Biochemist: A histidine, the only aromatic residue in the site, sits just ahead of the two glycines that end our target, Ubiquitin-related modifier 1 homolog. The binder is a nanobody.

Target: MSNHLNIIVEFKGGMELLFDNVTKKELSLPVNSGEDGSAPVEWTIKDLINHLKEKHLKERPELFVNDDSIRPGVLILVNDVDWEILGENEYKLADGDKVLFISTLHGG

Starting binder: EVQLVESGGGLVQPGRSLTLSCAASGFTYLPSFMGWYRQAPGKQRELVAAIFGDGIDYADSVKGRFTISRDNAKNSIYLQMNSLRPEDTALYYCAAYSDGTQRKYWGQGTQVTVSS

Predicted starting complex, target first:
């Protein structure tokens, strides 16, 4: 009966600078979005990345995404498990998931 | 060729300590991320501790017991594991991310077994 998917996102390694210095944010993501009420809306990590880009990113989108995909050099962990093991963009978020975004430094 | 070589694993009794080492070679630039992961039987590989820039992250289950450190001159990281518990039993992997190749590299792992 949950109308929302509740997840925690965390930002580290300088990623927080793109999100107004927020290091941890609890998100309540609508399921069914209220469109017809009978069709559940599930969220993938790709959907979450786009949601963060559209609704929460404050500046410098090129440091977060490359087109519609996460920028190379951003590491993503779900409940401490690297997303590459979980299916990357196609991982379906579960209620209570903790998603950590770590920006790696550029050499220079 | 990039290589990560772990060492220091072994069989220890609960409450004892171990230090793991990971030597990195073959990187054009110092890795921007280095960390320790572990995989217990029947579980997925999970992050234990990581250094990324001047930041450090630890899994909740090891905070206060494990300490990660880095020696840039030797291009190595270490994991000091104190107050070991049976649930720390796992194959421990070193990982590093290279900005130059945009790839994460893994070592072959070193076994830590905590048992009476």
């Amino acid at each position: 009966m949950s109308n929302h998917l509740n997840i925690i996102v965390e930002f580290k390694g300088g990623m927080e600078l793109l999100f107004d210095n927020v290091t941890k944010k609890e998100l309540s993501l609508p399921v069914n979005s209220g469109e017809d009420g009978s069709a559940p809306v599930e969220w993938t990590i790709k959907d979450l990345i786009n949601h963060l880009k559209e609704k929460h990113l404050k500046e410098r989108p090129e440091l977060f995404v490359n087109d519609d995909s996460i920028r190379p050099g951003v590491l993503i962990l779900v409940n401490d498990v690297d997303w590459e093991i979980l299916g990357e963009n196609e991982y379906k978020l579960a209620d209570g998931d903790k998603v950590l975004f770590i920006s790696t430094l550029h050499g220079g | 060729e990039v290589q990560l070589v772990e060492s220091g694993g072994g069989l220890v009794q609960p409450g004892r300590s171990l230090t793991l080492s990971c030597a990195a070679s073959g990187f054009t630039y110092l890795p921007s991320f280095m960390g320790w992961y572990r995989q217990a039987p029947g579980k997925q590989r999970e992050l234990v501790a990581a250094i990324f820039g001047d930041g450090i992250d630890y899994a909740d289950s090891v905070k206060g017991r494990f300490t990660i450190s880095r020696d840039n001159a030797k291009n190595s990281i270490y994991l000091q594991m104190n107050s070991l518990r049976p649930e720390d039993t796992a194959l421990y992997y070193c990982a590093a991310y290279s900005d130059g190749t945009q790839r994460k590299y893994w070592g072959q792992g070193t076994q830590v077994t905590v048992s009476s």

How do they meet?

Structural biologist: Every structure and binding effect here is computed, not measured. Numbering is sequential along each chain, with no antibody scheme. The binder's CDR loops lie against target residues including K12, L75, I102 and T104, while its framework meets L77, D80 and V81. Each mutant is compared with the baseline, the best design so far.

Biochemist: Binder D99, in CDR3, only grazes target T104 and L105. Briefly, how does D99N change binding?

Structural biologist: It boosts predicted binding and enters the baseline. N99 hydrogen-bonds to both the backbone and side chain of target T104. An amide can donate hydrogen bonds where a carboxylate only accepts, which probably explains the gain.

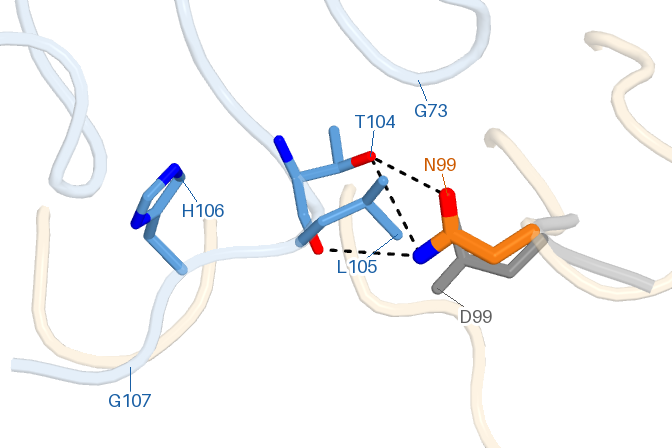
D99N beside target T104 and L105, with the old side chain gray, the new one orange and target residues blue. In every panel, a dashed line is a polar contact in that particular model; the text counts only contacts that most of the models share.

Biochemist: Its CDR3 neighbor G100 has no lasting contact. Will G100S let the binder engage the target more strongly?

Structural biologist: No, about as strongly in the prediction, so glycine stays. Serine finds no steady partner either, so its hydroxyl seems to add nothing.

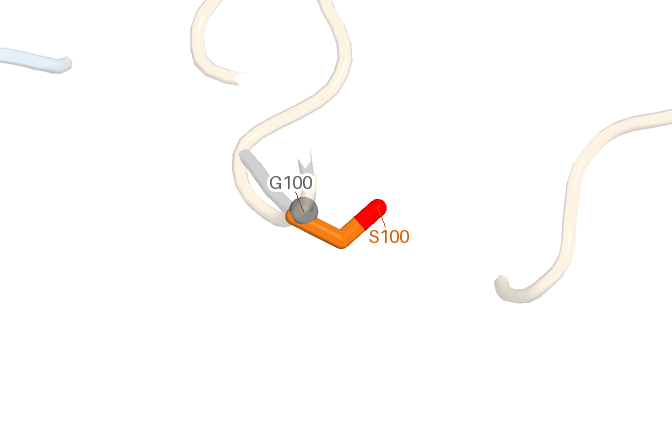
G100S, with no target residue near enough to draw.

Biochemist: Y97 in CDR3 hydrogen-bonds to the backbone of target G73 and rests against G73, L75 and T104. Is the binder worse after Y97F?

Structural biologist: Yes, it is predicted to bind worse. F97 touches target P72, G73 and T104, but the bond to G73 goes, and binder N99 loses its bond to the T104 side chain. The hydroxyl likely helps position the loop.

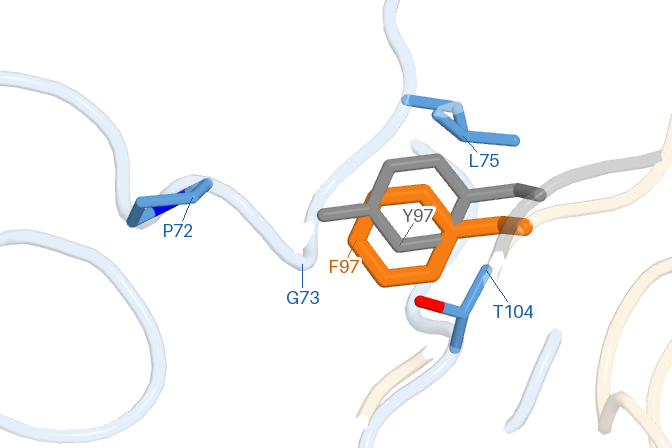
Y97F among target P72, G73, L75 and T104.

Biochemist: F52 in CDR2 lies against target K12, G13 and I102. What does F52W do to binding?

Structural biologist: It erodes predicted binding severely. Tryptophan keeps those neighbors, but binder Y97 loses contact with target L75 and T104. The bigger ring may shift how the binder sits.

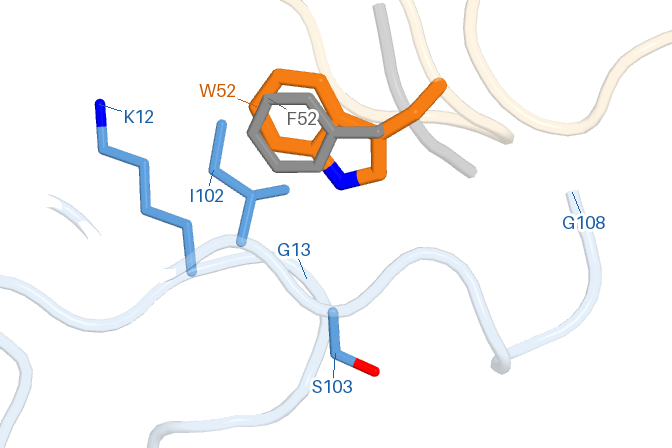
F52W near target K12, G13 and I102.

Biochemist: D57 in CDR2 forms a salt bridge with target K12 but sits near the similarly charged target D80. Will D57P strengthen binding?

Structural biologist: No, binding is expected to be far weaker. The mutant cannot be placed reliably, so there are no contacts to read. Proline removes the charge and may also distort the backbone.

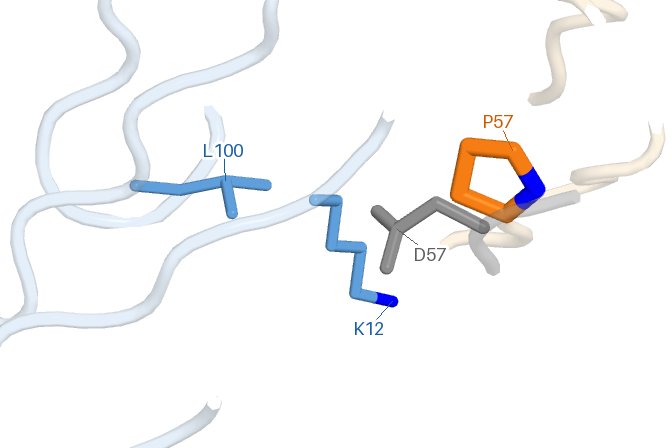
D57P with target K12 and L100.

Biochemist: Back to binder F52, on target K12, G13 and I102. Is F52D a worse binder than the baseline?

Structural biologist: Yes, far worse by prediction, and its position on the target is uncertain. Despite the nearby lysine, a charge is probably costly against glycine and isoleucine.

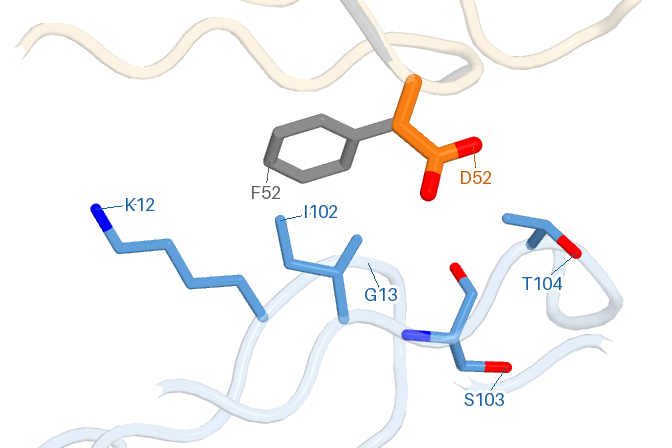
F52D laid onto the baseline's pose, near target K12, G13 and I102.

Biochemist: How does D57G change binding, given binder D57's bridge to target K12?

Structural biologist: It sharply erodes computed binding. Glycine hardly reaches K12. It gives up the bridge with nothing in exchange and may loosen the backbone.

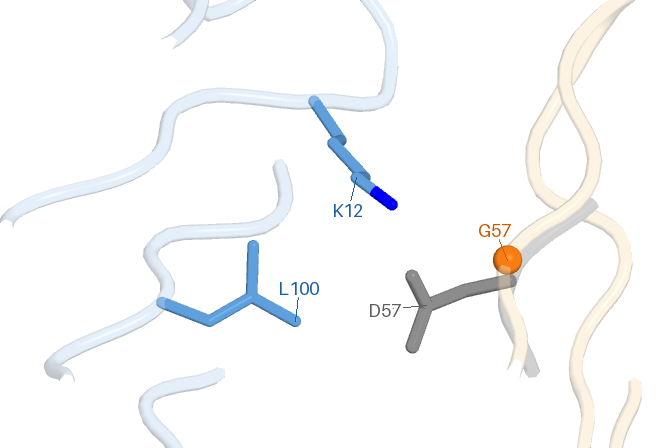
D57G with target K12 and L100.

Biochemist: Binder N99 hydrogen-bonds to target T104. Will N99T engage the target more strongly?

Structural biologist: No, less strongly, as modelled. Threonine leans on target L105, and binder F33 picks up target I102, but these contacts apparently cannot replace the lost hydrogen bonds.

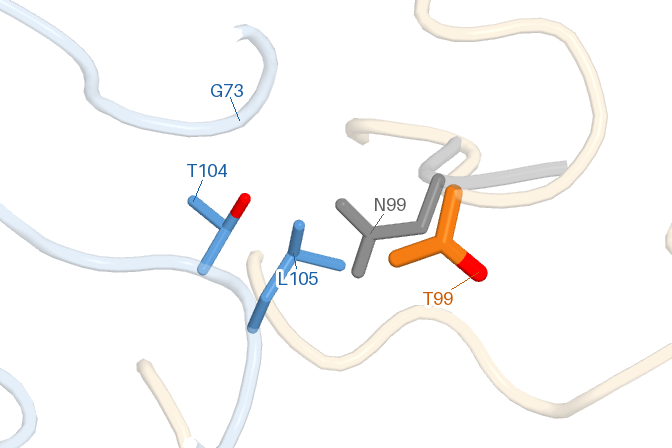
N99T beside target G73, T104 and L105.

Biochemist: In CDR3, T101 has no stable contact and Q102 touches target P72. Is the binder worse after T101D+Q102E?

Structural biologist: No, it is predicted to bind about the same, and the baseline stands. E102 still touches P72, D101 stays free, and binder D57 adds packing against target K12. Neither new charge finds a partner, which may be why little changes.

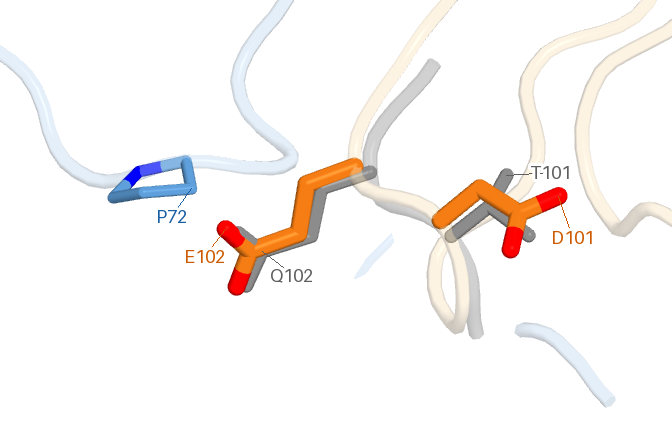
T101D+Q102E near target P72.

Biochemist: What about Q102M alone, at that same contact with target P72?

Structural biologist: It erodes predicted binding. Methionine touches P72 too, so the contacts don't explain the loss.

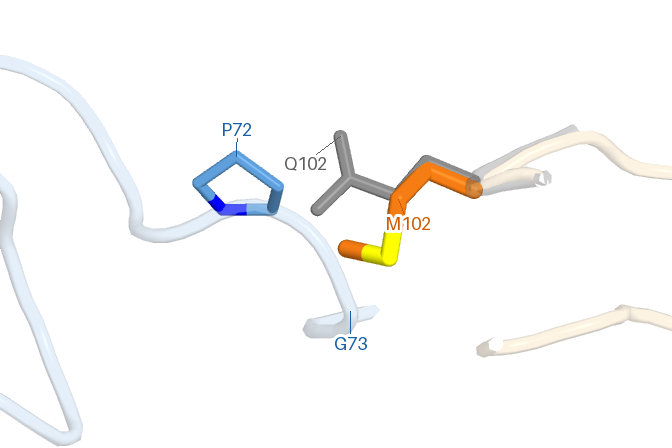
Q102M near target P72 and G73.

Biochemist: F52Y adds a hydroxyl to the binder ring lying on target K12, G13 and I102. Will it hold more strongly?

Structural biologist: No, less strongly in the prediction. Those contacts remain and binder R45 reaches target I85, but binder Y97 slips off target T104. Accommodating the hydroxyl may tilt the binder.

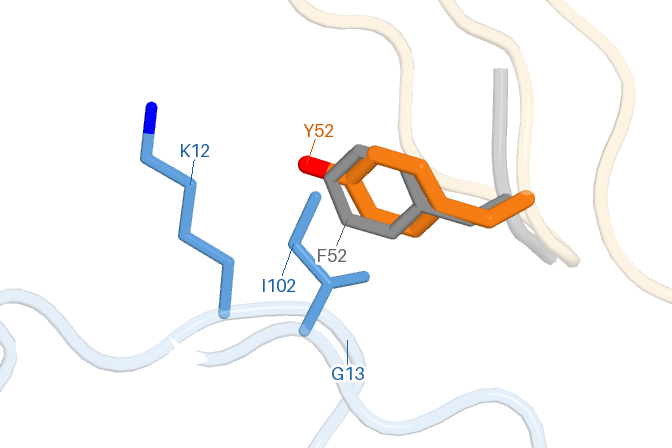
F52Y against target K12, G13 and I102.

Biochemist: Binder Y97 and N99 hydrogen-bond to target G73 and T104, respectively. Is Y97R+N99L worse than the baseline?

Structural biologist: Yes, it is expected to bind worse. R97 forms a salt bridge with target E84, L99 just brushes target L105, and binder Q102 gains contacts with G73 and T104. These seem not to repay the lost bonds, though neither change can be blamed alone.

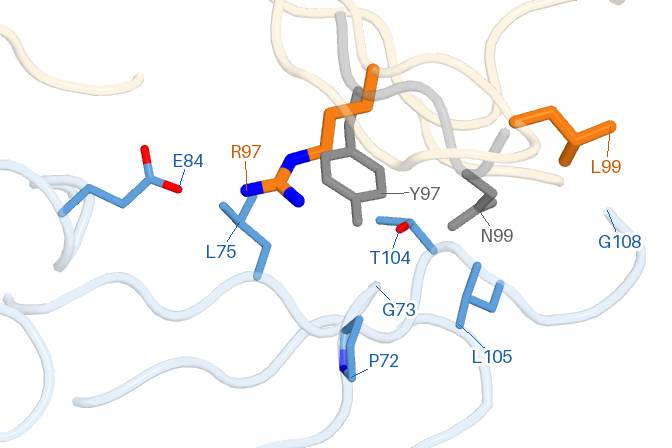
Y97R+N99L with target G73, E84, T104 and L105.

Biochemist: N99S puts a smaller polar group where the binder bonds to target T104. How does binding respond?

Structural biologist: Predicted binding erodes. Serine makes no persistent contact and is probably too short to reach where the amide does.

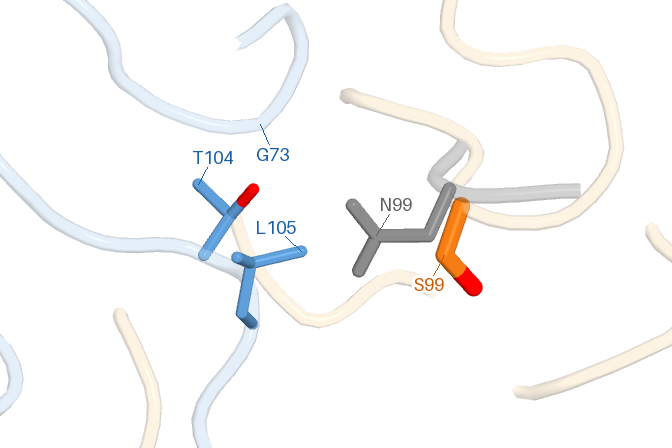
N99S beside target G73, T104 and L105.

Biochemist: F33 in CDR1 rests on target L75. Will F33M let the binder engage more strongly?

Structural biologist: No, less strongly, as computed. Methionine touches target L75 and T104, and binder S32 and R45 gain contacts. However, binder Y97 loses packing, N99 loses a bond to T104, and binder D60 nears the acidic target D80. The phenyl ring may help brace CDR3.

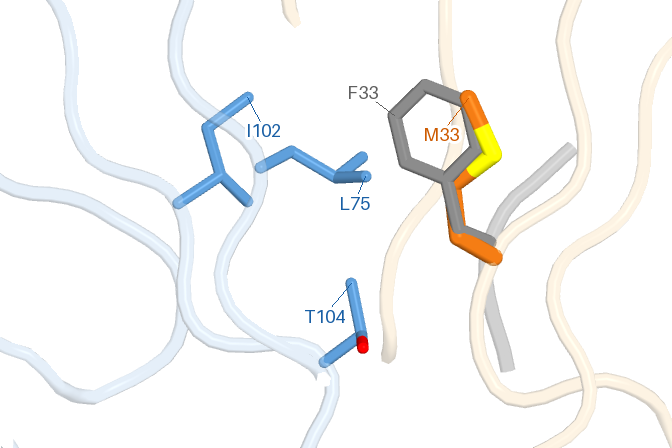
F33M with target L75, I102 and T104.

Biochemist: S32 in CDR1 hydrogen-bonds to the backbone of target T104, and A59 in CDR2 scarcely meets target D80. Is the binder worse after S32G+A59R?

Structural biologist: No, it is predicted to bind better, and both changes join the baseline. R59 forms a salt bridge with D80, while G32 only skims T104. Binder Y37 and D57 gain packing on target D82 and K12, respectively. The bridge is a plausible cause, but neither change is tested alone.

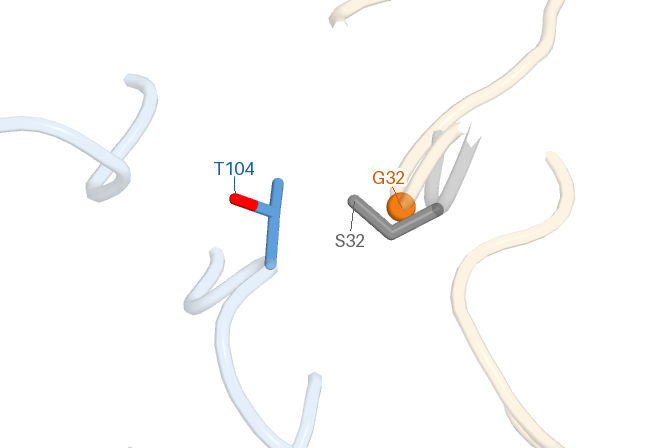
The S32G change beside target T104.

Biochemist: Binder D57 still pairs with target K12, close to target D80. How does D57Y change binding?

Structural biologist: It boosts predicted binding and is carried forward. Y57 hydrogen-bonds to target D80 and K98 and lies against D80 and L100. Binder R59 also settles against D80, and binder F33 against target I102. Longer reach and relief of charge repulsion likely outweigh the lost bridge.

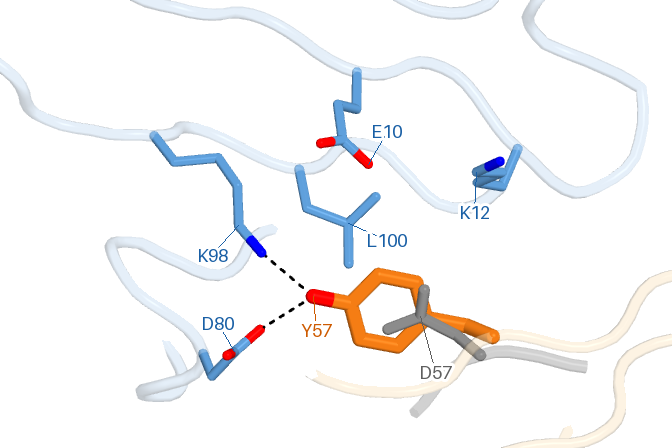
D57Y among target K12, D80, K98 and L100.

Biochemist: Binder F33 now touches target L75 and I102, while N99 bonds to target T104 and contacts L105. Will F33W+N99K engage more strongly?

Structural biologist: No, far less strongly by prediction. W33 touches L75 and T104, K99 trades the T104 bonds for contact with target G108, and binder Y97 loses its bond to target G73. Together the larger side chains may crowd this region.

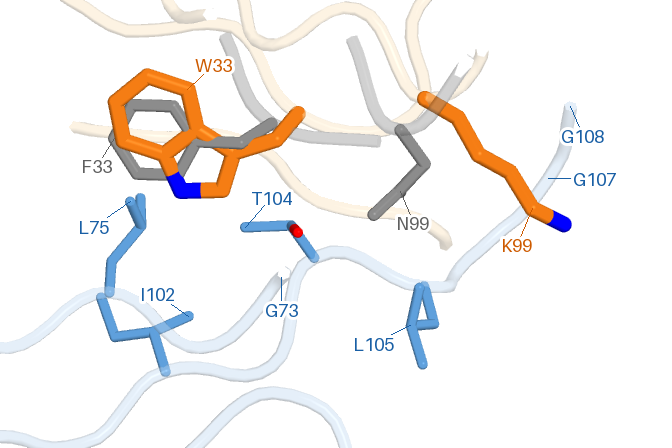
F33W+N99K with target G73, L75, T104 and G108.

Biochemist: Binder F52 covers target K12, G13 and I102, and Y57 bonds to target D80 and K98. Is F52S+Y57V a worse binder?

Structural biologist: No, modelled binding is about the same, so the baseline stays. S52 hydrogen-bonds to target H106 and the S103 backbone, V57 rests on K12, and binder F33 adds target T104. The new contacts may offset the lost ones, though the two changes cannot be separated.

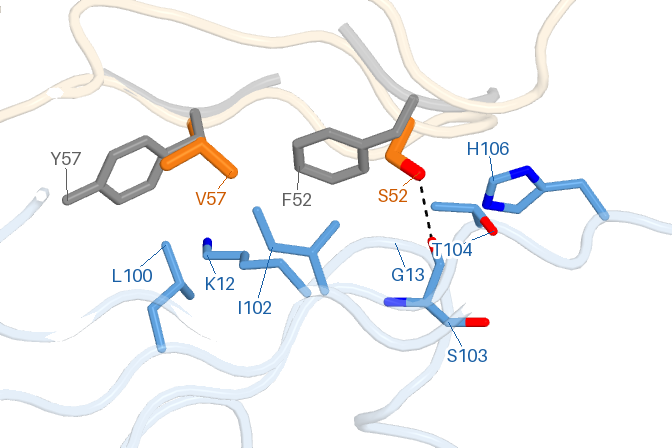
F52S+Y57V with target K12, S103 and H106.

Biochemist: Which design comes out best overall?

Structural biologist: The one carrying S32G+D57Y+A59R+D99N, predicted to bind far better than the start, with a confidently modelled interface.

Its sequence: EVQLVESGGGLVQPGRSLTLSCAASGFTYLPGFMGWYRQAPGKQRELVAAIFGDGIYYRDSVKGRFTISRDNAKNSIYLQMNSLRPEDTALYYCAAYSNGTQRKYWGQGTQVTVSS

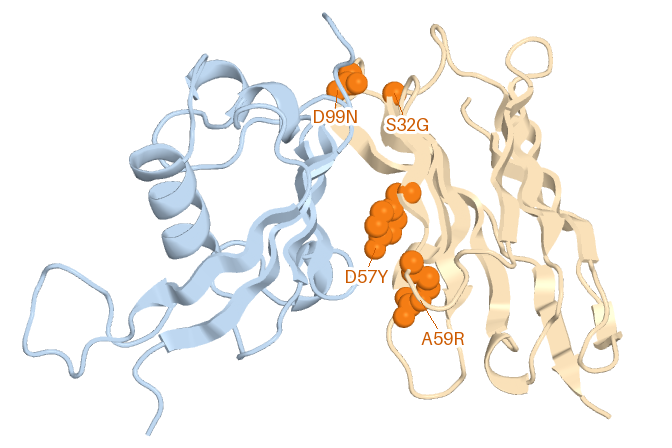
The final complex, target pale blue and binder pale orange, with side chains that differ from the start as orange spheres.

Biochemist: So what does this target want from a binder?

Structural biologist: The predictions favor precise hydrogen bonding from CDR3: tyrosine at 97 for the backbone of target G73, and asparagine at 99 for target T104. Around target D80, they favor tyrosine at 57 and arginine at 59, the latter seen only alongside glycine at 32. Phenylalanines at 33 and 52 suit the nonpolar surface of target L75 and I102, although serine at 52 with valine at 57 does about as well. Binder L47 pairs with the backbone of D80, and binder Y37 and K104 hold target D82, but no mutant tests them.

The predictions disfavor larger rings or aspartate at 52, glycine or proline at 57, methionine at 33 or 102, and changes at 97 or 99 that give up their hydrogen bonds. Positions 100 and 101 make no steady contact and appear to matter little.